The target is the DsrE protein from Aquificota.

Target sequence: MAKKKVVSIIKSNPFGWKTFEALRQAVGMALDHQVSVVFMRDGVFALTNWNPNLIGVPSFDKSIEALGMLNARIIVNKECLGDRGITKLKDFGVEIEILSKNEICQIINEAEVVITW

Starting binder sequence: GDDLQALLSSIDLSDAPRIIQEILRRAGDVPEAAAQLRALLRRIAAAFPPEALRRYLRAYERAIDEVEEEDRRRQ

The predicted pose of the binder on its target:
């Protein structure tokens, strides 16, 4: 089985099911591939300390924990956080890398598969 | 309801005021559509830390107010 470098980009806001679905897909892919999940633009709101259940969206905690257990990378764009006034992320108990646009571009350039949400 | 939430999740938050107004201007019952949007915005506001989305949500409320005023003047 050929492992691939997969980057899943989450740029949509978390008010619908896209973010939850993207994280479930990333967990499934992380079983067989090297997965990096990159939050950018309005997607960065997903990593704040908010309550998805109040708007009918399932919690992301189990998927994020699973990604950590599968050694997937969880990345958020520093500039997008700053632009939105986000200074603190929720503690999911796993490493979240805060990277610049240039660092993220390098990761995307090295990817074999790029998926966007 | 659910259609409005799905729509909001598919657009940039900074562009939502324009799209909200387009939706409301085409609505058959502007007061009812505005009430549904406000109910959604209250749920979103309750879900997030108080300051996280405040600027966006205030802009959305102003966009709704504007169309409701236009609608009242046409009545």
């Amino acid at each position: 089985m050929a492992k691939k470098k997969v980057v899943s980009i989450i740029k949509s806001n978390p008010f619908g099911w896209k973010t939850f679905e993207a994280l479930r897909q990333a967990v499934g892919m992380a079983l067989d591939h090297q997965v990096s999940v990159v939050f950018m633009r309005d997607g960065v709101f997903a990593l704040t300390n908010w309550n998805p259940n109040l708007i009918g969206v399932p919690s992301f905690d189990k998927s994020i924990e699973a990604l950590g257990m599968l050694n997937a990378r969880i990345i958020v764009n520093k500039e997008c956080l700053g632009d939105r006034g986000i200074t603190k992320l929720k503690d999911f108990g796993v490493e979240i890398e805060i990277l610049s646009k240039n660092e993220i571009c390098q990761i995307i350039n090295e990817a074999e598969v790029v998926i966007t949400w | 309801g659910d259609d409005l939430q799905a729509l909001l999740s598919s657009i940039d938050l900074s562009d939502a005021p324009r799209i909200i107004q387009e939706i409301l201007r085409r609505a058959g019952d502007v007061p009812e559509a505005a009430a549904q949007l406000r109910a959604l915005l209250r749920r979103i506001a309750a879900a997030f830390p108080p300051e996280a989305l405040r600027r966006y949500l205030r802009a959305y409320e102003r966009a709704i107010d504007e169309v409701e005023e236009e609608d009242r003047r046409r009545q």

Every structure here is modelled, and every binding outcome is a prediction drawn from those models rather than a measurement.

## Mutant 1: L13I and A47Y

Relative to the starting design, L13I with A47Y is likely very detrimental to binding. The binder's Leu13, in helix 2, originally rests against target Asn13, Phe15, Asp42 and Phe45, while Ala47, in helix 3, meets target Trp50 and Leu54. The mutant cannot be placed reliably on the target. Isoleucine branches closer to the backbone and tyrosine adds bulk, so either could spoil a close fit.

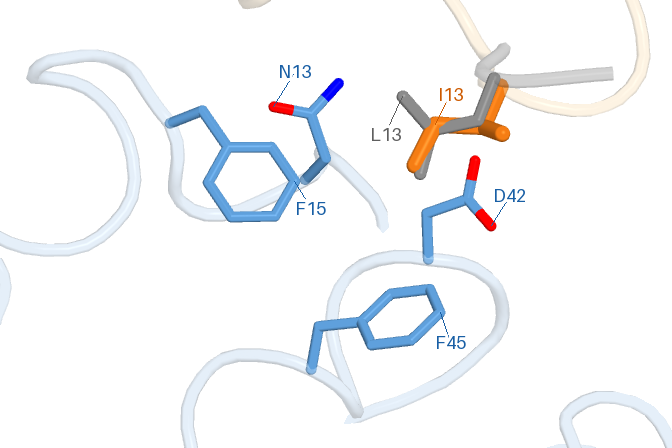
L13I, with the old side chain in gray, the new one in orange, and target Asn13, Phe15, Asp42 and Phe45 in blue. Here and below, any dashes link polar atoms that lie close in one sampled model; the discussion ignores those that don't recur across predictions.

## Mutant 2: I11L and P49R

In silico, the I11L/P49R variant's affinity declines relative to the starting design. Both binder positions lie in loops: Ile11 hydrogen-bonds through its backbone to target Asn13, and Pro49 leans on target Asn49 and Trp50. Leucine could in principle keep a backbone bond, which casts suspicion on the long, charged arginine, but no dependable complex emerges to settle the question.

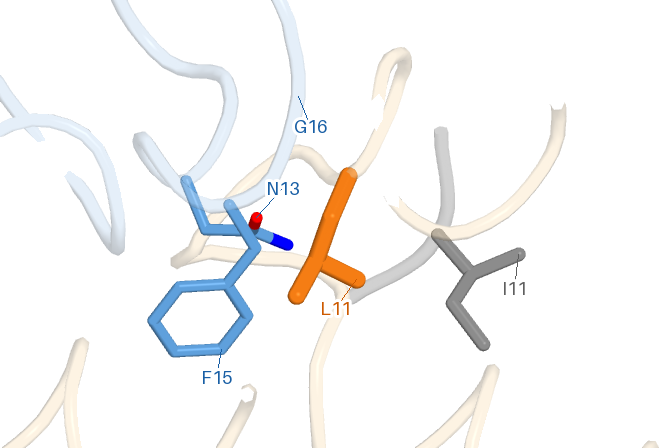
I11L overlaid on the earlier pose, beside target Asn13, Phe15 and Gly16.

## Mutant 3: L13F and F48L

The L13F/F48L variant of the binder is predicted to lose affinity. Before the change, binder Leu13 and the loop residue Phe48 both contact target Phe15 and Phe45, and Phe48 also reaches target Trp50. The mutant's position is uncertain. Since the swap preserves composition, hydrophobicity alone seems insufficient here.

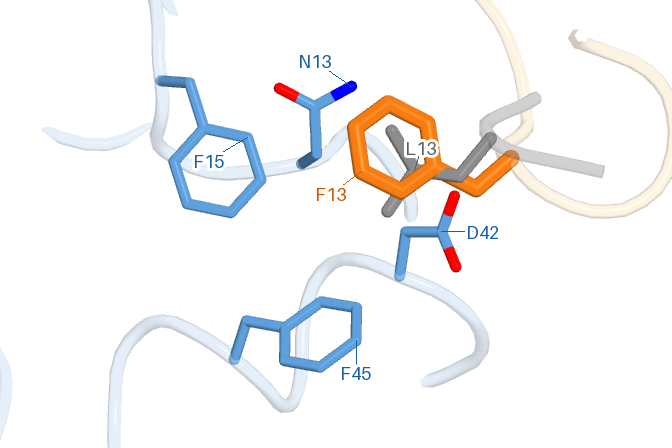
L13F among target Asn13, Phe15, Asp42 and Phe45.

## Mutant 4: D12Y and L13S

Here D12Y with L13S sharply lowers predicted binding. The binder's loop residue Asp12 starts with mixed prospects, forming a salt bridge with target Arg41 while sitting near the like charge of target Asp42. No clear docking is found for the mutant, but a small, polar serine probably cannot replace leucine against the target's phenylalanines.

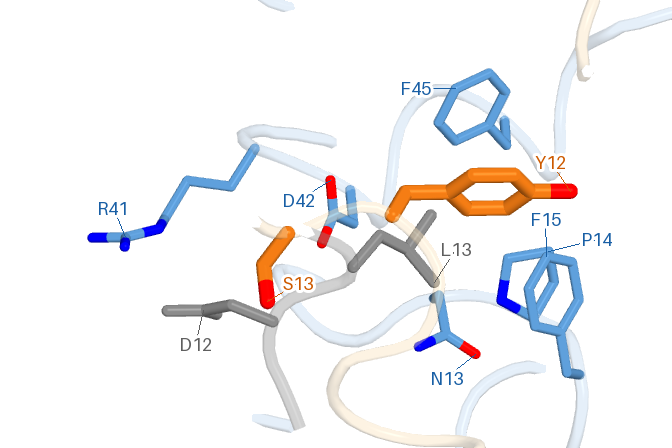
D12Y and L13S overlaid on the earlier pose, near target Phe15, Arg41, Asp42 and Phe45.

## Mutant 5: I44H and A52M

I44H with A52M is likely to be strongly detrimental compared with the starting design. Binder Ile44, in helix 3, lies against target Phe15, and Ala52, in helix 4, just grazes target Phe45 and Arg84. Histidine may be too polar for the first site, or methionine too long for the second, though the mutant's contacts are unresolved.

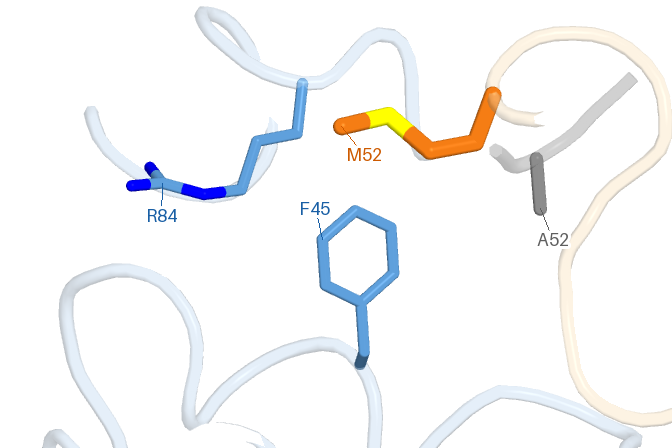
A52M overlaid on the earlier pose, beside target Phe45 and Arg84.

## Mutant 6: F48V and A52K

In silico, the F48V/A52K variant's affinity falls far below that of the starting design. Valine replaces the binder ring that meets target Phe15, Phe45 and Trp50, and lysine brings positive charge to a position near target Arg84. Repulsion or an awkward loop shape could be responsible, but there is no trustworthy complex to inspect.

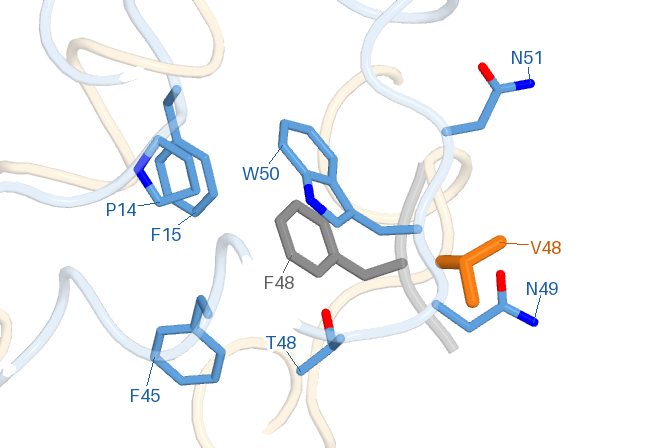
F48V overlaid on the earlier pose, with target Phe15, Phe45 and Trp50 among its neighbours.

## Mutant 7: S9T and L13I

The S9T/L13I variant is expected to lose affinity. Binder Ser9, in helix 1, originally shares target Phe15 with Leu13. Both replacements branch next to the backbone and may crowd this surface, although the mutant's placement is doubtful. L13I has now fared poorly with different partners, which implicates it without isolating it.

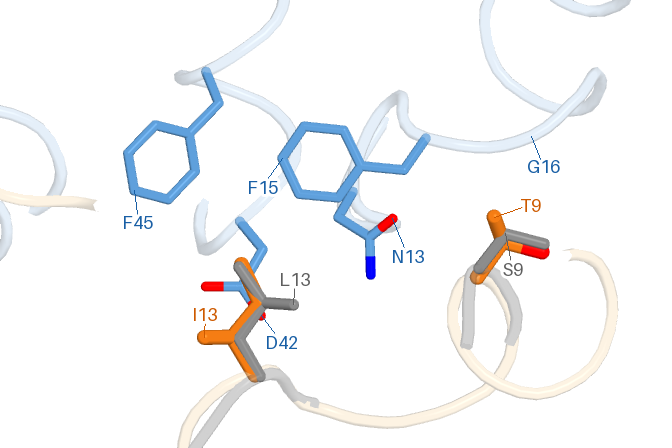
L13I and S9T beside target Asn13, Phe15, Gly16, Asp42 and Phe45.

## Mutant 8: S9G and A52S

Here S9G with A52S raises predicted binding, and both changes carry forward into the current lead. Where binder Ser9 pressed on target Phe15, Gly9 only brushes target Ser12, Asn13, Phe15 and Gly16. Binder Ser52 grazes target Phe45 and Arg84 much as alanine did. Glycine may give the target loop more room, but these light contacts do not clearly explain the gain.

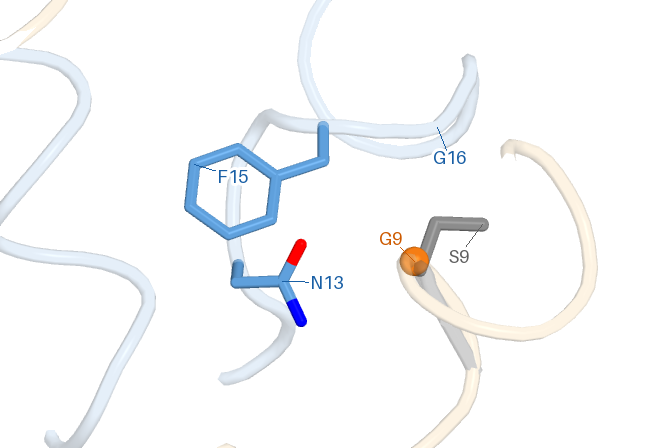
S9G next to target Asn13, Phe15 and Gly16.

## Mutant 9: G9S and L13Q

Relative to the current lead, G9S with L13Q is likely very harmful to binding. It restores a side chain at binder position 9 and puts a polar amide where Leu13 meets target Phe45. Burying an amide without hydrogen-bond partners is costly, a plausible contributor, though the model gives no firm arrangement for this complex.

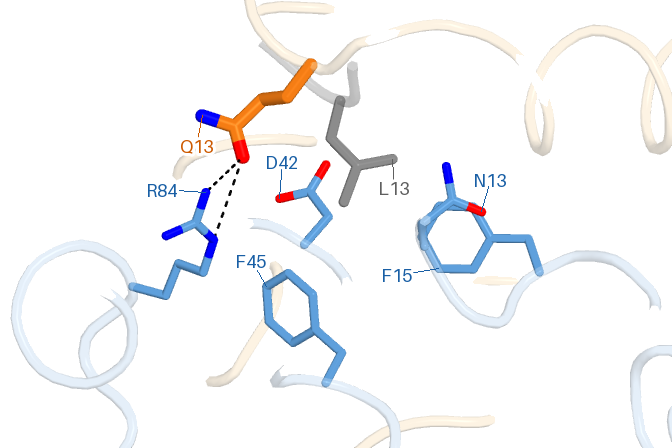
L13Q with target Asn13, Phe15, Asp42, Phe45 and Arg84.

## Mutant 10: Q5V and F48D

In silico, the Q5V/F48D variant's affinity drops steeply from the current lead. Binder Gln5, in helix 1, hydrogen-bonds to the backbone of target Phe15 and Ile55, which a valine side chain cannot do. Aspartate at binder position 48 would put a charge beside target Pro14, Phe15, Phe45 and Trp50. Either could explain why the mutant finds no convincing fit.

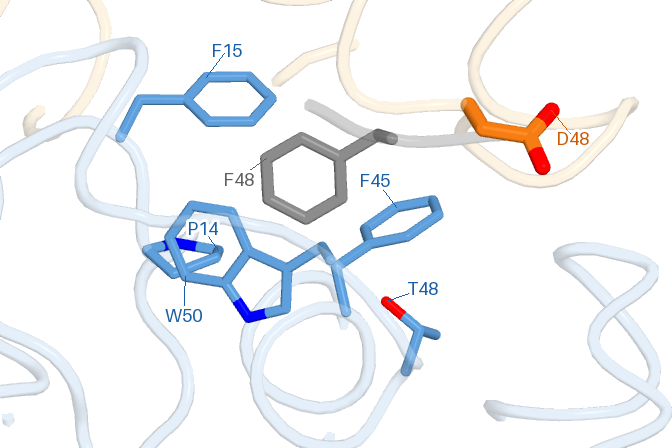
F48D overlaid on the earlier pose, near target Pro14, Phe15, Phe45 and Trp50.

## Mutant 11: L8V and I44Y

The L8V/I44Y variant loses modelled affinity. In binder helix 1, Val8 keeps the backbone hydrogen bond to target Asn13 but gives up leucine's contact with target Phe15. Binder Tyr44 retains Phe15 and, along with binder Arg43, gains target Ile55, while binder Leu53 slips off Phe15. The added contacts apparently do not repay poorer coverage of that ring.

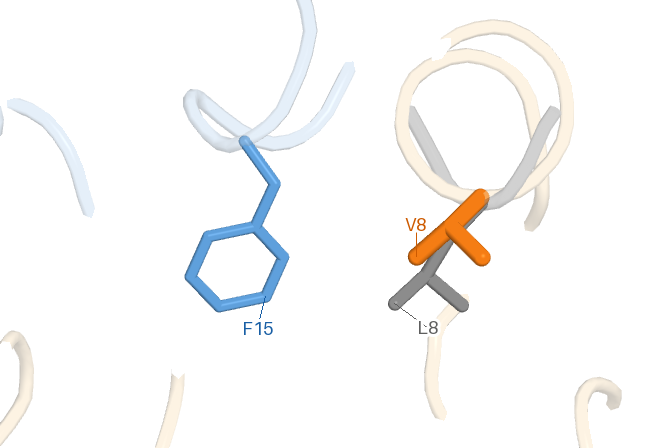
L8V beside target Phe15.

## Mutant 12: D12P and F48G

Here D12P with F48G raises computed binding, making this mutant the current lead. Binder Pro12 only skims target Asp42 and removes the negative charge that sat near it. Binder Gly48 surrenders the aromatic packing and lightly touches target Asn49 and Trp50, while binder Pro50 gains target Phe45 and binder Arg43 gains target Ile55.

Leucine, valine and aspartate at position 48 all appeared in poorer mutants. Glycine's flexibility may let the loop settle differently, or relief of charge repulsion may outweigh the missing ring; the paired changes leave both readings open.

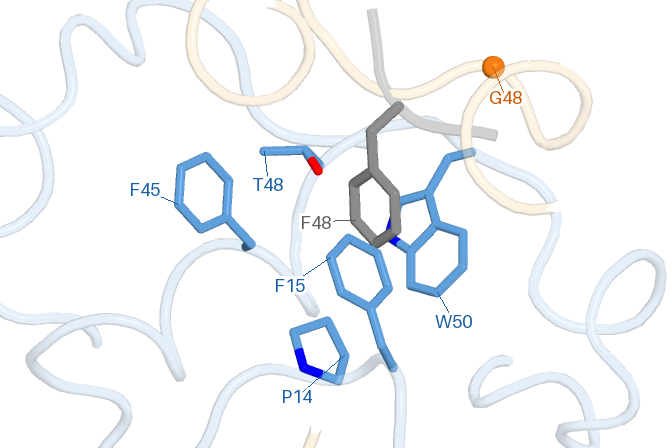
F48G with target Pro14, Phe15, Phe45, Thr48 and Trp50.

## Mutant 13: G9S and S10D

G9S with S10D is likely highly detrimental relative to the current lead. In binder helix 1, Asp10 turns serine's faint contact with target Lys18 into a salt bridge, Ser9 grazes the target loop around Phe15, and Gln5 gains contact with that ring. These contacts do not explain the loss, a reminder that a new salt bridge guarantees nothing.

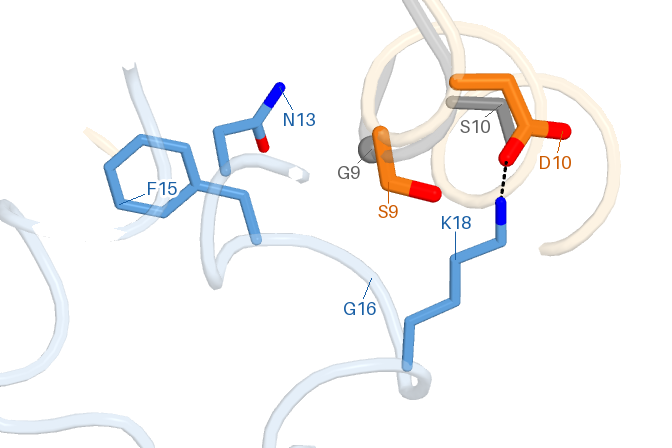
G9S and S10D near target Asn13, Phe15, Gly16 and Lys18.

## Mutant 14: A47S and P49V

In silico, the A47S/P49V variant's affinity improves over the current lead, and both changes are kept. Binder Pro49 had only a glancing contact with target Trp50, whereas Val49 nestles against both Trp50 and target Phe15. Binder Ser47 keeps the backbone hydrogen bond to target Asn51 and the contact with target Leu54 but leaves Trp50, and binder Arg43 leaves target Ile55. Valine plausibly restores some of the hydrophobic cover once supplied by binder Phe48.

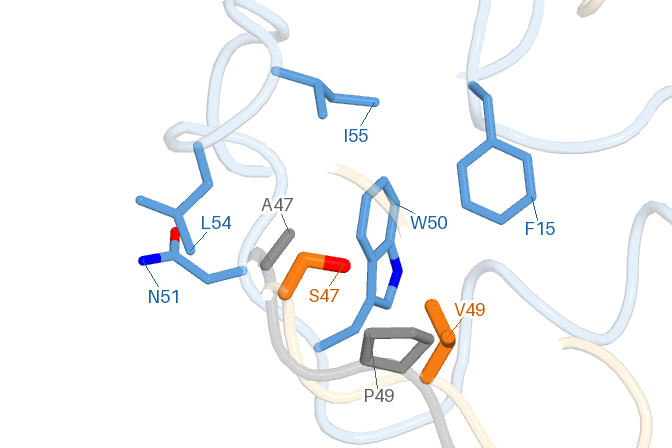
A47S and P49V with target Phe15, Trp50, Asn51, Leu54 and Ile55.

## Mutant 15: I44V and L53Q

The I44V/L53Q variant is predicted to lose a great deal of affinity. In the current lead, binder Ile44 contacts target Phe15 and Ile55, and Leu53, in binder helix 4, spans target Phe15 and Phe45. Shortening one and making the other polar probably erodes this hydrophobic cluster, although the mutant's own contacts cannot be assigned.

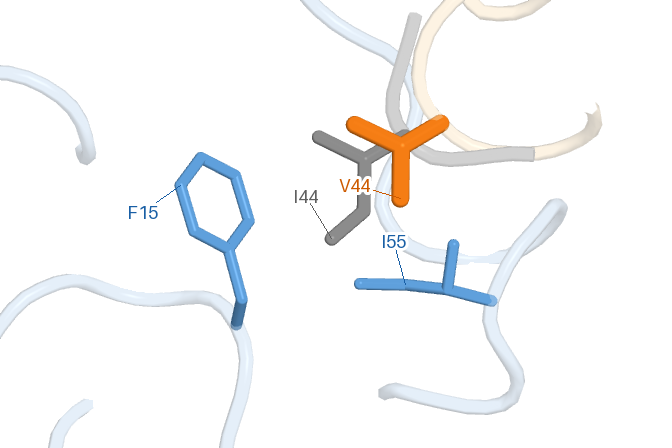
I44V overlaid on the earlier pose, beside target Phe15 and Ile55.

## Mutant 16: A46V and L53E

Here A46V with L53E greatly lowers expected binding. Binder Ala46, in helix 3, scarcely reaches target Leu54, whereas glutamate at binder position 53 would face target Phe15 and Phe45. No reliable complex is obtained, but stripping water from that charge seems the likelier cost, consistent with the mutant carrying L53Q.

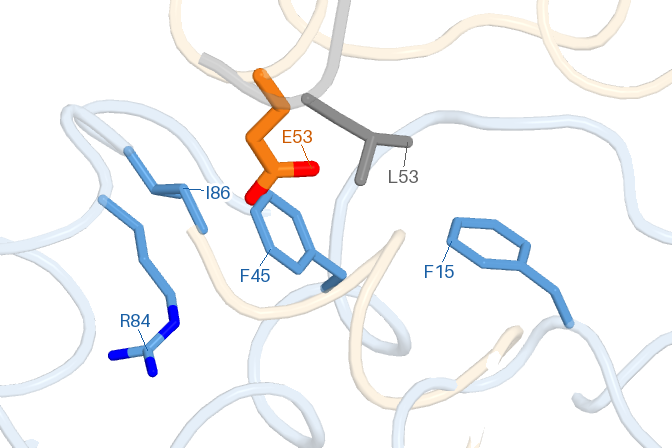
L53E overlaid on the earlier pose, near target Phe15, Phe45, Arg84 and Ile86.

## Mutant 17: G9S and S47T

Relative to the current lead, G9S with S47T is likely detrimental to binding. Binder Thr47 keeps the backbone bond to target Asn51 and trades target Leu54 for Trp50 and Ile55, which binder Arg43 also regains. Binder Ser9 stays lightly against the target loop but loses glycine's faint contact with target Lys18. The contacts offer no clear cause, though every mutant restoring Ser9 has fallen behind.

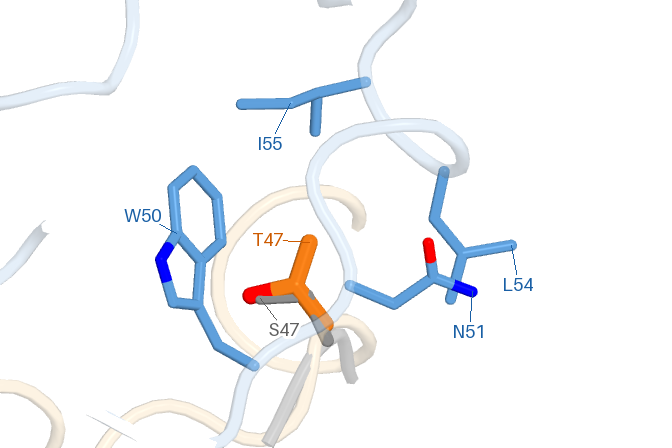
S47T with target Trp50, Asn51, Leu54 and Ile55.

## What this target wants

The best design is mutant 14, carrying S9G, D12P, A47S, F48G, P49V and A52S. It is predicted to bind far better than the starting design, and its interface is modelled with confidence.

Final binder sequence: GDDLQALLGSIPLSDAPRIIQEILRRAGDVPEAAAQLRALLRRIAASGVPESLRRYLRAYERAIDEVEEEDRRRQ

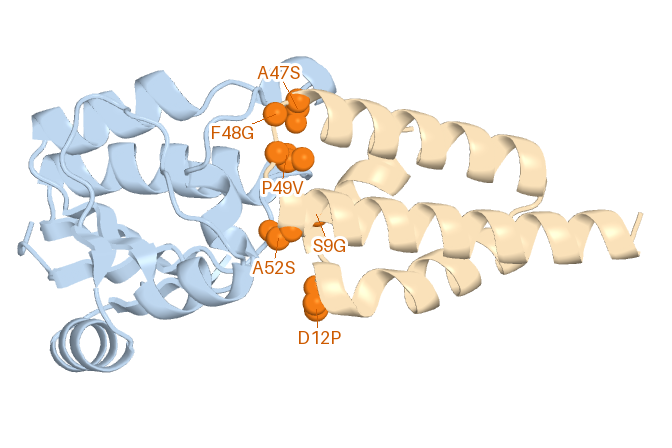
The final complex, with the target in pale blue, the binder in pale orange and the side chains that differ from the start as orange spheres.

The predictions favor aliphatic side chains over the target's hydrophobic patch of Phe15, Phe45, Trp50 and Ile55. Binder Leu13, Ile44, Val49 and Leu53 supply that cover, helped by Leu40 and Pro50. Around them, binder Gln5 hydrogen-bonds to the backbone of target Phe15 and Ile55, and binder Ser52 to the backbone of target Arg84 in the final model. The backbones of binder Leu8 and Ile11 hold target Asn13, and that of binder Ser47 holds target Asn51.

The predictions also favor glycine at binder positions 9 and 48, small residues at 47 and 52, and an uncharged proline at 12, beside target Asp42. They disfavor polar or reshaped replacements for binder Leu13 and Ile44, polar or charged residues at 53, and long side chains at 52. Because every mutant combines changes, each single-position preference remains an inference.